Q: The target is a thioredoxin-dependent peroxiredoxin from Halobacteria: MLDVGDDAPEFELPNQRGDSVRRSDFDGQRLVVYFYPRANTDGCTTEACEFDDAKPAFADLDAHIVGISDDPVDDLESFAGEYDLSFDLLSDEYGEVATLYESYGEKQLFGNTFDGVFRNTYVVGPEGRIEEVYEGVSPEGHAEAVLEDLE

The starting minibinder is: GATEEELEEALAVVRASQNQRRMLMRIIRRYERGGDFSPEEAERLKRELAEVEENLRRARRRFYELLDELNQ

In silico complex, binder last:
Amino acid sequence: MLDVGDDAPEFELPNQRGDSVRRSDFDGQRLVVYFYPRANTDGCTTEACEFDDAKPAFADLDAHIVGISDDPVDDLESFAGEYDLSFDLLSDEYGEVATLYESYGEKQLFGNTFDGVFRNTYVVGPEGRIEEVYEGVSPEGHAEAVLEDLE
Amino acid sequence: GATEEELEEALAVVRASQNQRRMLMRIIRRYERGGDFSPEEAERLKRELAEVEENLRRARRRFYELLDELNQ
Repeated sequence: MLDVGDDAPEFELPNQRGDSVRRSDFDGQRLVVYFYPRANTDGCTTEACEFDDAKPAFADLDAHIVGISDDPVDDLESFAGEYDLSFDLLSDEYGEVATLYESYGEKQLFGNTFDGVFRNTYVVGPEGRIEEVYEGVSPEGHAEAVLEDLE
Repeated sequence: GATEEELEEALAVVRASQNQRRMLMRIIRRYERGGDFSPEEAERLKRELAEVEENLRRARRRFYELLDELNQ
């Protein structure tokens, strides 16, 4: 995991609409960057919907939310449309940004291994430095826990 | 329906494609940092990268389709 006080790595990734979103677009504000393994699965849907429900409360604290996975843009578009998700879902198809955030690596499924995205969350402060780190989170209740820590 | 053997084969393709892309990206990044490759060779490598990236996308879609079928 990156540590509190580290510079948050820069990124530029397409969102679910194909629009470019950069980490530096949020300079001067807080940015919640949450990584998740795969769109449109039970845990990832719960997490996304809870962040979306909390979005007005985050906005009141001048905090923005992005979710990052290795899904292609088309899959993120379908995911956002199905659940009416309004915050940016970013496509890190090759795991390069997740790697910079130490949130990408070997996972095991049915005794087999593959590279994938870990469920980690970072809060990036207005100066572009990491203020909070959440490693290996459970989806349920996570958005509320992050929100409470920002108050 | 999907079998564990089919899933293992699909995962192997995903991993091979990921490794191939990683190797190509190392070369391309060296060129972008002032490597000694010709512009023609750099363009060829970028075209090869695009082919590998398309193959990886297809392999991951196949893997997830099989995973979803197996988990039903």

A: Every structure and binding outcome here is predicted, not measured.

Q: Binder R21, on helix 1, touches target Y94 and E96. On helix 2, E53 meets target Y94, R60 meets D70 and E93, and R61 pairs with D75. How would R21K, E53S, R60D and R61N change engagement?

A: Predicted engagement weakens sharply, with no reliable pose. Removing positive charge and adding an aspartate beside target D70 probably suits this acidic patch poorly.

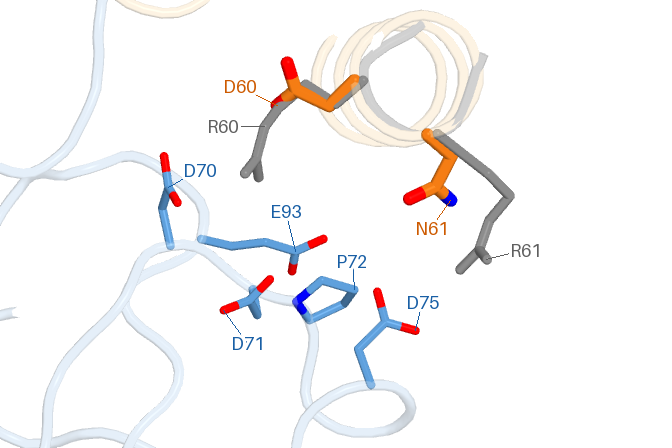
R60D and R61N overlaid on the earlier pose near target D70 and D75, with old side chains gray, new ones orange and target residues blue. Dashes in these pictures mark polar contacts in a single prediction; the discussion ignores those that don't recur across predictions.

Q: Binder Q18 grazes target Y104 and D115, R57 bonds to E93 and Y94, and F63 rests on L109. Do Q18H, R57Y and F63I hold the target more firmly?

A: No, far less firmly in the prediction, and no convincing complex forms. Tyrosine cannot replace R57's salt bridge, which may contribute.

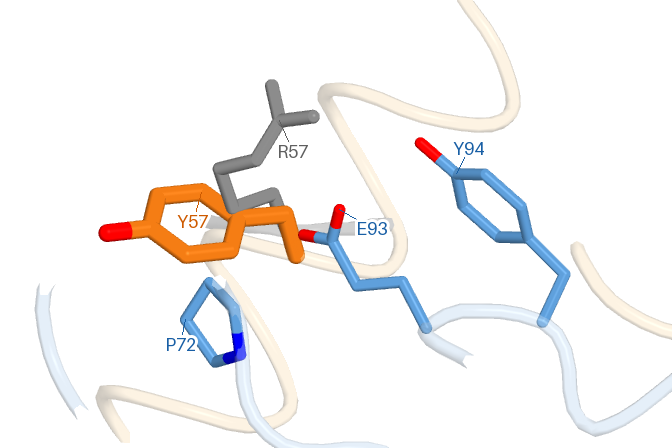
R57Y overlaid on the earlier pose near target E93 and Y94.

Q: Binder L67 lies against target L109, and D68 pairs with target R38. How do L67I and D68P look, together with R21P and R60F?

A: Very poor; the model finds no dependable pose. Prolines can disrupt both helices, and phenylalanine cannot pair with target D70.

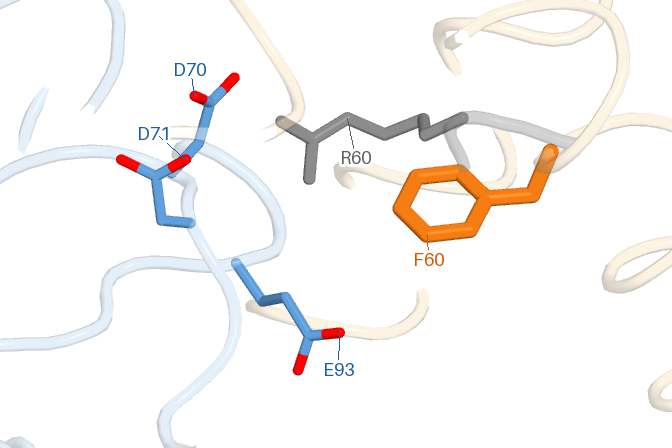
R60F overlaid on the earlier pose near target D70 and E93.

Q: Binder E8 touches target N112, and L70 touches target F110. What would E8Q, F63G and L70S do to engagement?

A: It is predicted to fall steeply, leaving the placement uncertain. Glycine and serine probably strip away nonpolar cover for target L109 and F110.

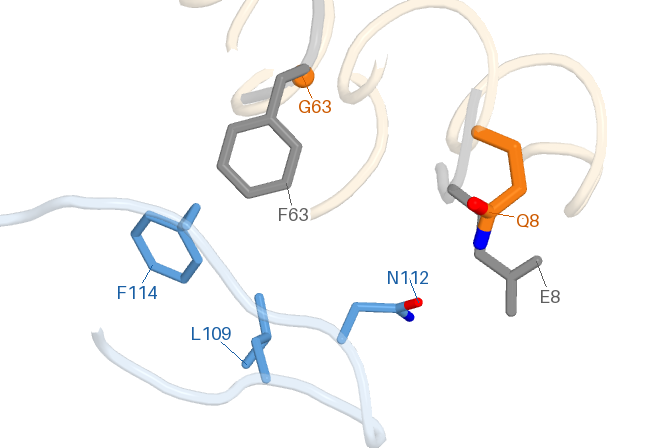
E8Q and F63G overlaid on the earlier pose near target L109, N112 and F114.

Q: Binder N71, at the end of helix 2, has no steady contact. Does N71Q give a firmer hold?

A: Yes, a firmer one is predicted, and this becomes the working design. Q71 reaches target L109 and F110, plausibly through its extra length. Binder F63 shifts from target L109 to F114, while R22's salt bridge to D115 and R57's hydrogen bond to Y94 disappear.

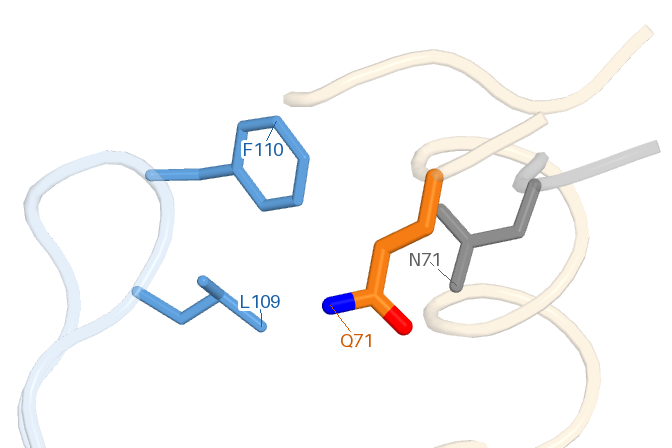
N71Q beside target L109 and F110.

Q: Binder E4 now touches target F110, E8 skims N112, and R21 leans on Y94. How do E4W, E8Q and R21M look?

A: Very poor, with no credible pose predicted. Tryptophan may be too bulky beside target F110, but the contacts single out no cause.

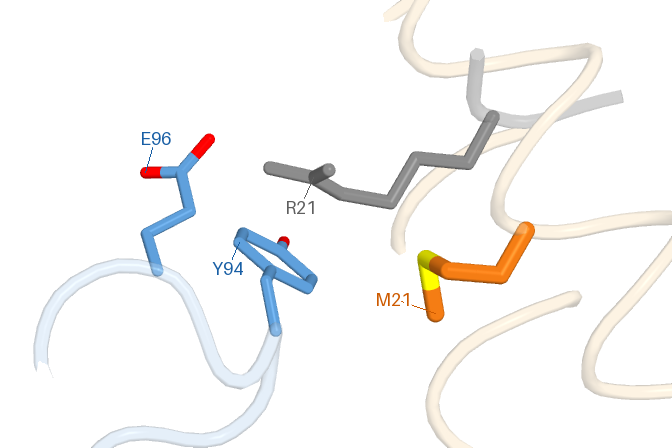
R21M beside target Y94 and E96.

Q: With binder E4 on target F110, R61 paired with D75 and F63 on F114, how would E4H, R61K and F63N affect engagement?

A: Modelled engagement drops greatly, and the binder finds no settled position. Polar asparagine is probably a poor partner for target F114's ring.

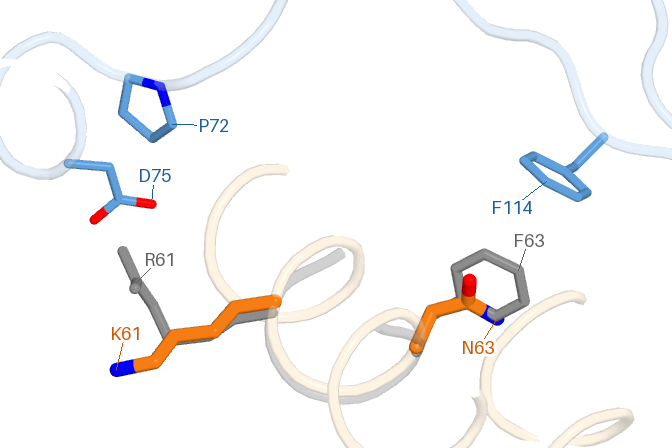
F63N and R61K overlaid on the earlier pose near target D75 and F114.

Q: Binder L11 sits against target N112 and F114. Would L11M, with E8D near target N112 and E53D by Y94, bind more firmly?

A: No, much less firmly by prediction, without a trustworthy pose. The edits look mild, but aspartate is shorter and less helix-friendly than glutamate, which may matter.

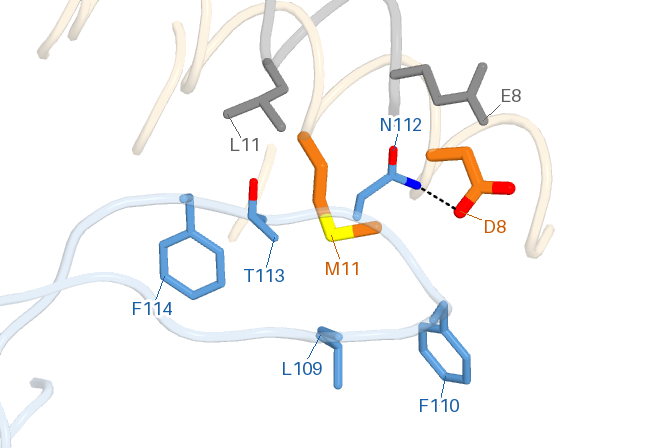
L11M and E8D near target N112, T113 and F114.

Q: Binder R60 bonds to target D70, and L67 covers L109 and F110. How do R60K and L67K look alongside R21Y and F63M?

A: Poor; predicted binding declines. Binder Y21 hydrogen-bonds to target E96, K60 keeps the D70 salt bridge, and M63 stays on F114. However, K67 loses F110 and brings positive charge near target R38, a likely source of repulsion.

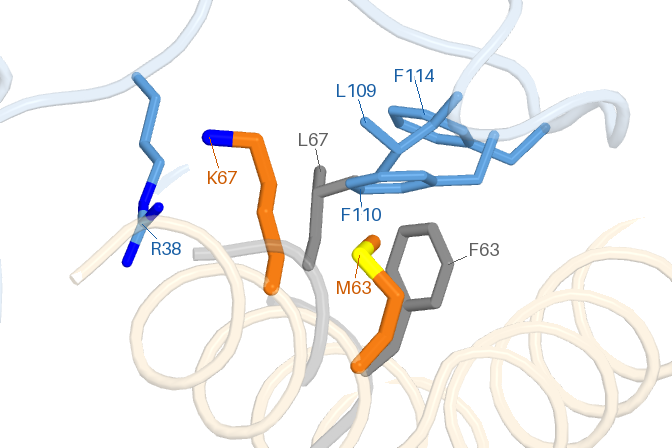
L67K and F63M near target R38, L109, F110 and F114.

Q: Binder E53 touches target Y94, D68 pairs with R38, and Q71 meets L109 and F110. How would E53W, D68Q and Q71I change engagement?

A: The prediction is far weaker, with no clear docking. Losing the charge that pairs with target R38 could contribute, as could crowding at Y94.

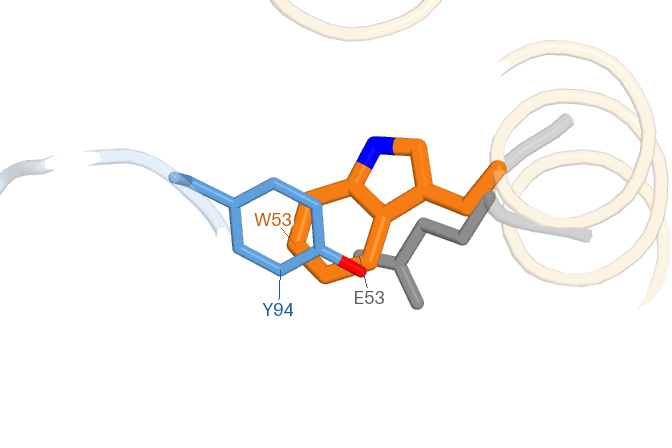
E53W overlaid on the earlier pose near target Y94.

Q: Binder E8, L11 and L67 line the target stretch from L109 to F114. Do E8A, L11V and L67Y tighten the hold?

A: Yes, the computed hold is firmer, and all three carry forward. Binder V11 keeps target N112 and F114, A8 still grazes N112, and Y67 rests on L109. Binder Q18 gains a hydrogen bond to target D115's backbone, although positions 67, 70 and 71 lose F110. Smaller side chains may let helix 1 settle differently.

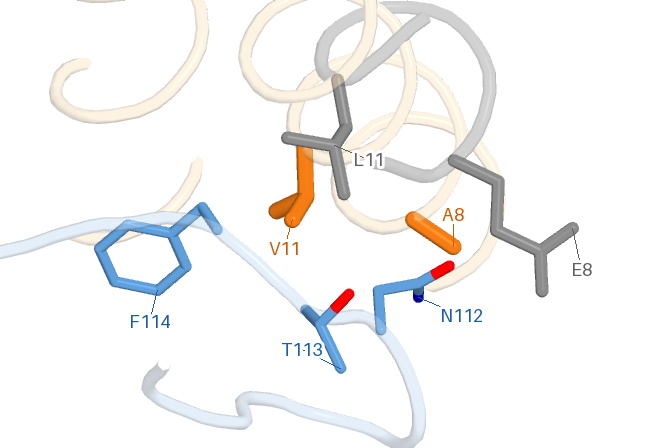
L11V and E8A near target N112, T113 and F114.

Q: Binder M25 brushes target E96, while E53 and R60 still meet Y94 and D70. How do M25E, E53M and R60M look?

A: Very poor; no reliable complex is predicted. Glutamate may repel target E96, and methionine cannot form the D70 salt bridge.

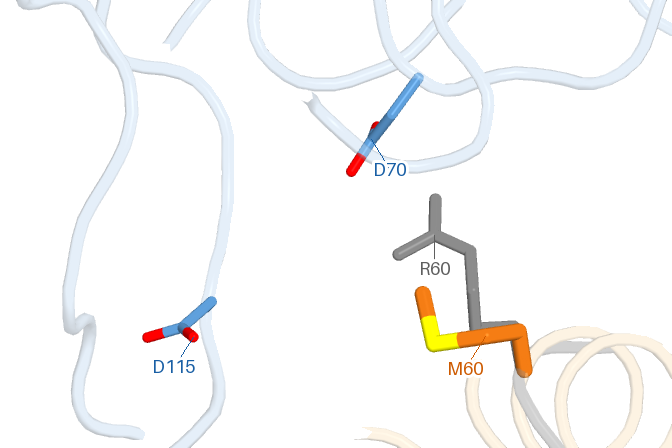
R60M overlaid on the earlier pose near target D70 and D115.

Q: Binder E4 now lacks a steady contact, R21 meets target Y94 and E96, R60 holds D70, and F63 covers L109 and F114. What would E4M, R21H, R60K and F63M do to engagement?

A: They strengthen predicted engagement and join the working design. Binder M4 and Y67 gain target F110, and V14 gains F114. H21 keeps Y94 but loses E96, while K60 and M63 keep their partners. Added nonpolar packing probably helps. R60K and F63M also appeared in a weaker variant, so neither guarantees a gain.

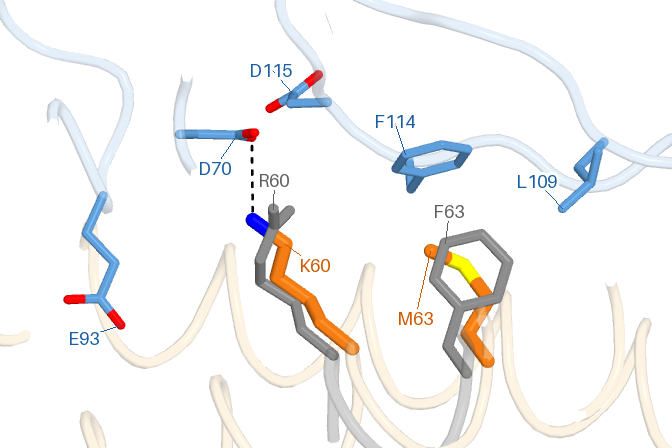
R60K and F63M near target D70, L109 and F114.

Q: Binder Q18 bonds to target D115, Y64 lies along R38, and Y67 covers L109 and F110. Do Q18Y, Y64R and Y67F bind more firmly?

A: No, far less firmly in the model, which cannot place the binder with confidence. Arginine facing target R38 is a plausible problem, as is bulk at 18.

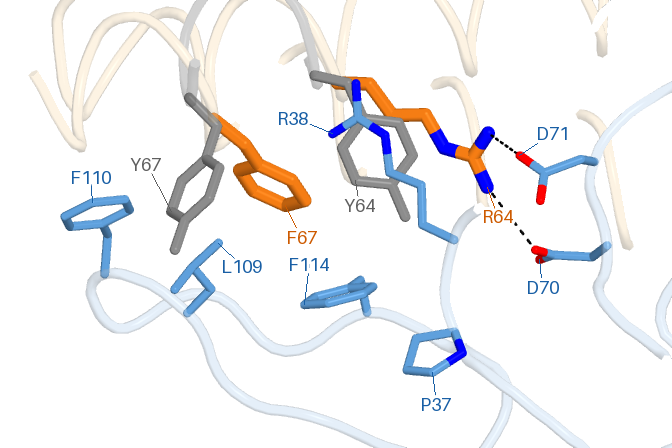
Y64R and Y67F near target R38, L109 and F110.

Q: Binder R15 pairs with target E106 and D115. How does R15Y look, with Y64D and Y67W at the tyrosines on helix 2?

A: Very poor, yielding no convincing predicted pose. Aspartate could in principle pair with target R38, but losing R15's charge and Y64's ring may outweigh that.

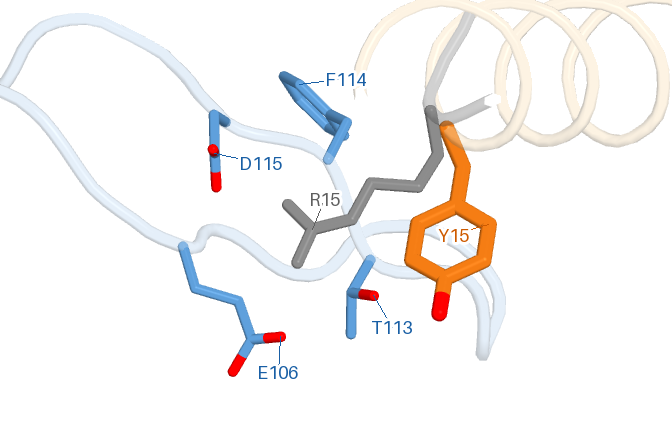
R15Y near target E106 and D115.

Q: Binder A8 only skims target N112. How would A8P change engagement?

A: Predicted engagement is about unchanged, so A8 stays. The backbone at P8 hydrogen-bonds to target N112, perhaps offsetting some helix strain.

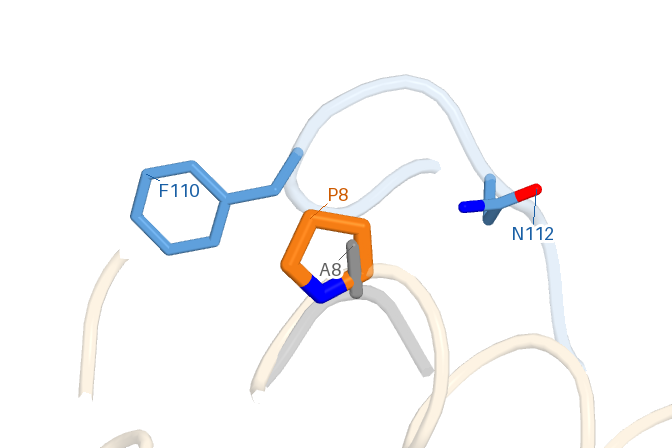
A8P near target F110 and N112.

Q: Binder A16, on helix 1, and L45 and N55, on helix 2, have no steady target contacts. Do A16R, L45A and N55R give a firmer hold?

A: Yes, a firmer hold is expected, and all three are kept. None makes a steady contact, though binder Q18 gains a hydrogen bond to target Y104. Extra positive charge may suit this acidic target, but the contacts do not establish why.

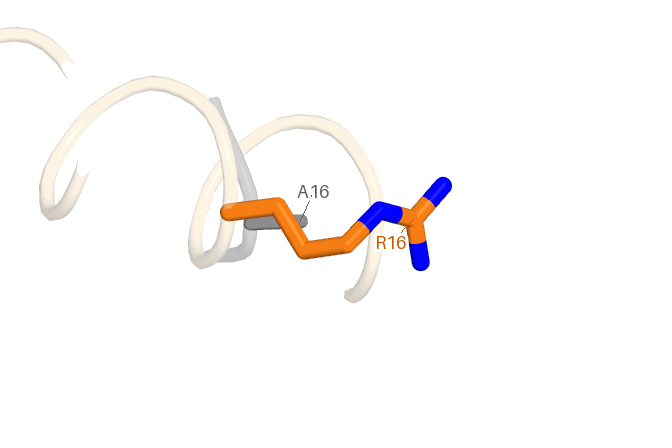
A16R, with no target residue close enough to draw.

Q: Binder H21 and E53 touch target Y94, and R61 pairs with D75. How do H21R, E53R and R61K look?

A: Poor; modelled binding deteriorates. Binder R21 bonds to target E93's backbone, R53 pairs with E93, and R57 switches from E93 to D75, which K61 loses. Binder L56 leaves target Y94, and Q18 loses Y104. At the interface, added positive charge seems to displace useful pairings.

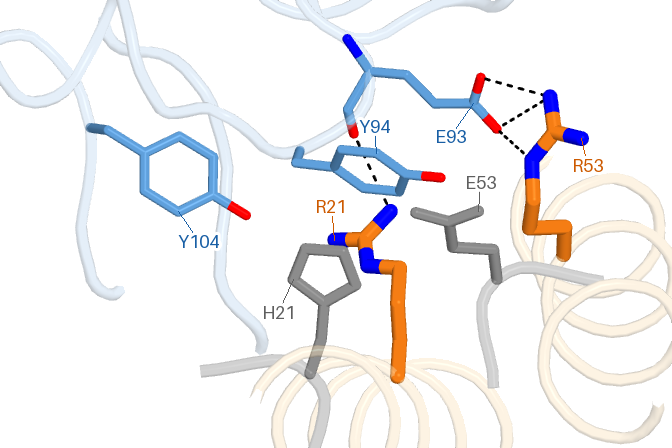
H21R and E53R near target E93 and Y94.

Q: Binder Y64 spans target R38, L109 and F114. How would Y64M alter engagement?

A: It weakens predicted engagement. M64 keeps only target R38, although binder L70 regains F110. The broad ring probably bridges these residues better than a thin chain.

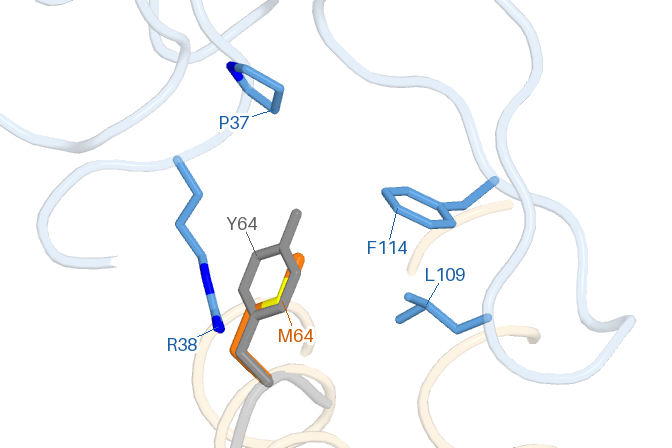
Y64M near target R38, L109 and F114.

Q: Which design comes out best?

A: The variant that added A16R, L45A and N55R, which also carries E4M, E8A, L11V, R21H, R60K, F63M, L67Y and N71Q. It is predicted to bind far better than the start, with a confident interface.

Its sequence is: GATMEELAEAVAVVRRSQNQHRMLMRIIRRYERGGDFSPEEAERAKRELAEVEERLRRAKRRMYELYDELQQ

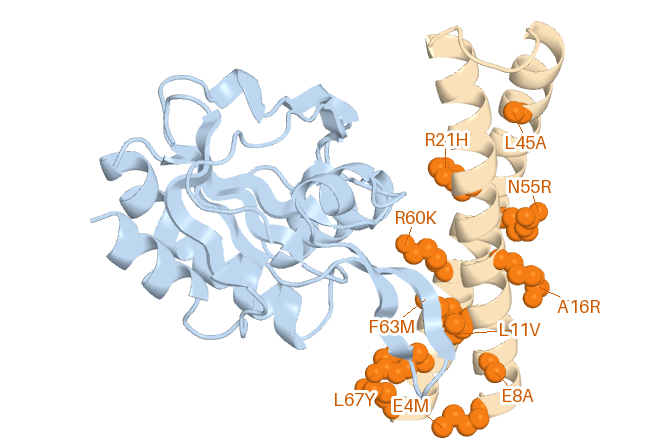
The final complex, with the target pale blue, the binder pale orange and side chains changed from the start as orange spheres.

Q: What does this target want from a binder?

A: The predictions favor nonpolar cover for target L109, F110 and F114, supplied by binder M4, L7, V11, V14, M63, Y64 and Y67. Single edits support tyrosine over methionine at 64 and glutamine over asparagine at 71, although Q71's contacts do not persist.

They also favor matched charges: binder R15 with target E106, R22 with D115, R29 with E96, R57 with E93, lysine or arginine at 60 with D70, R61 with D75, and D68 with R38. Binder H21, E53 and L56 pack around target Y94, while Q18 hydrogen-bonds to Y104 and D115.

The predictions argue against positive residues at binder 64 or 67 near target R38, losing the positive charge at 60, small or polar residues at 63, and replacing E53 or R61. These warnings come from combined edits, so each position's share remains uncertain.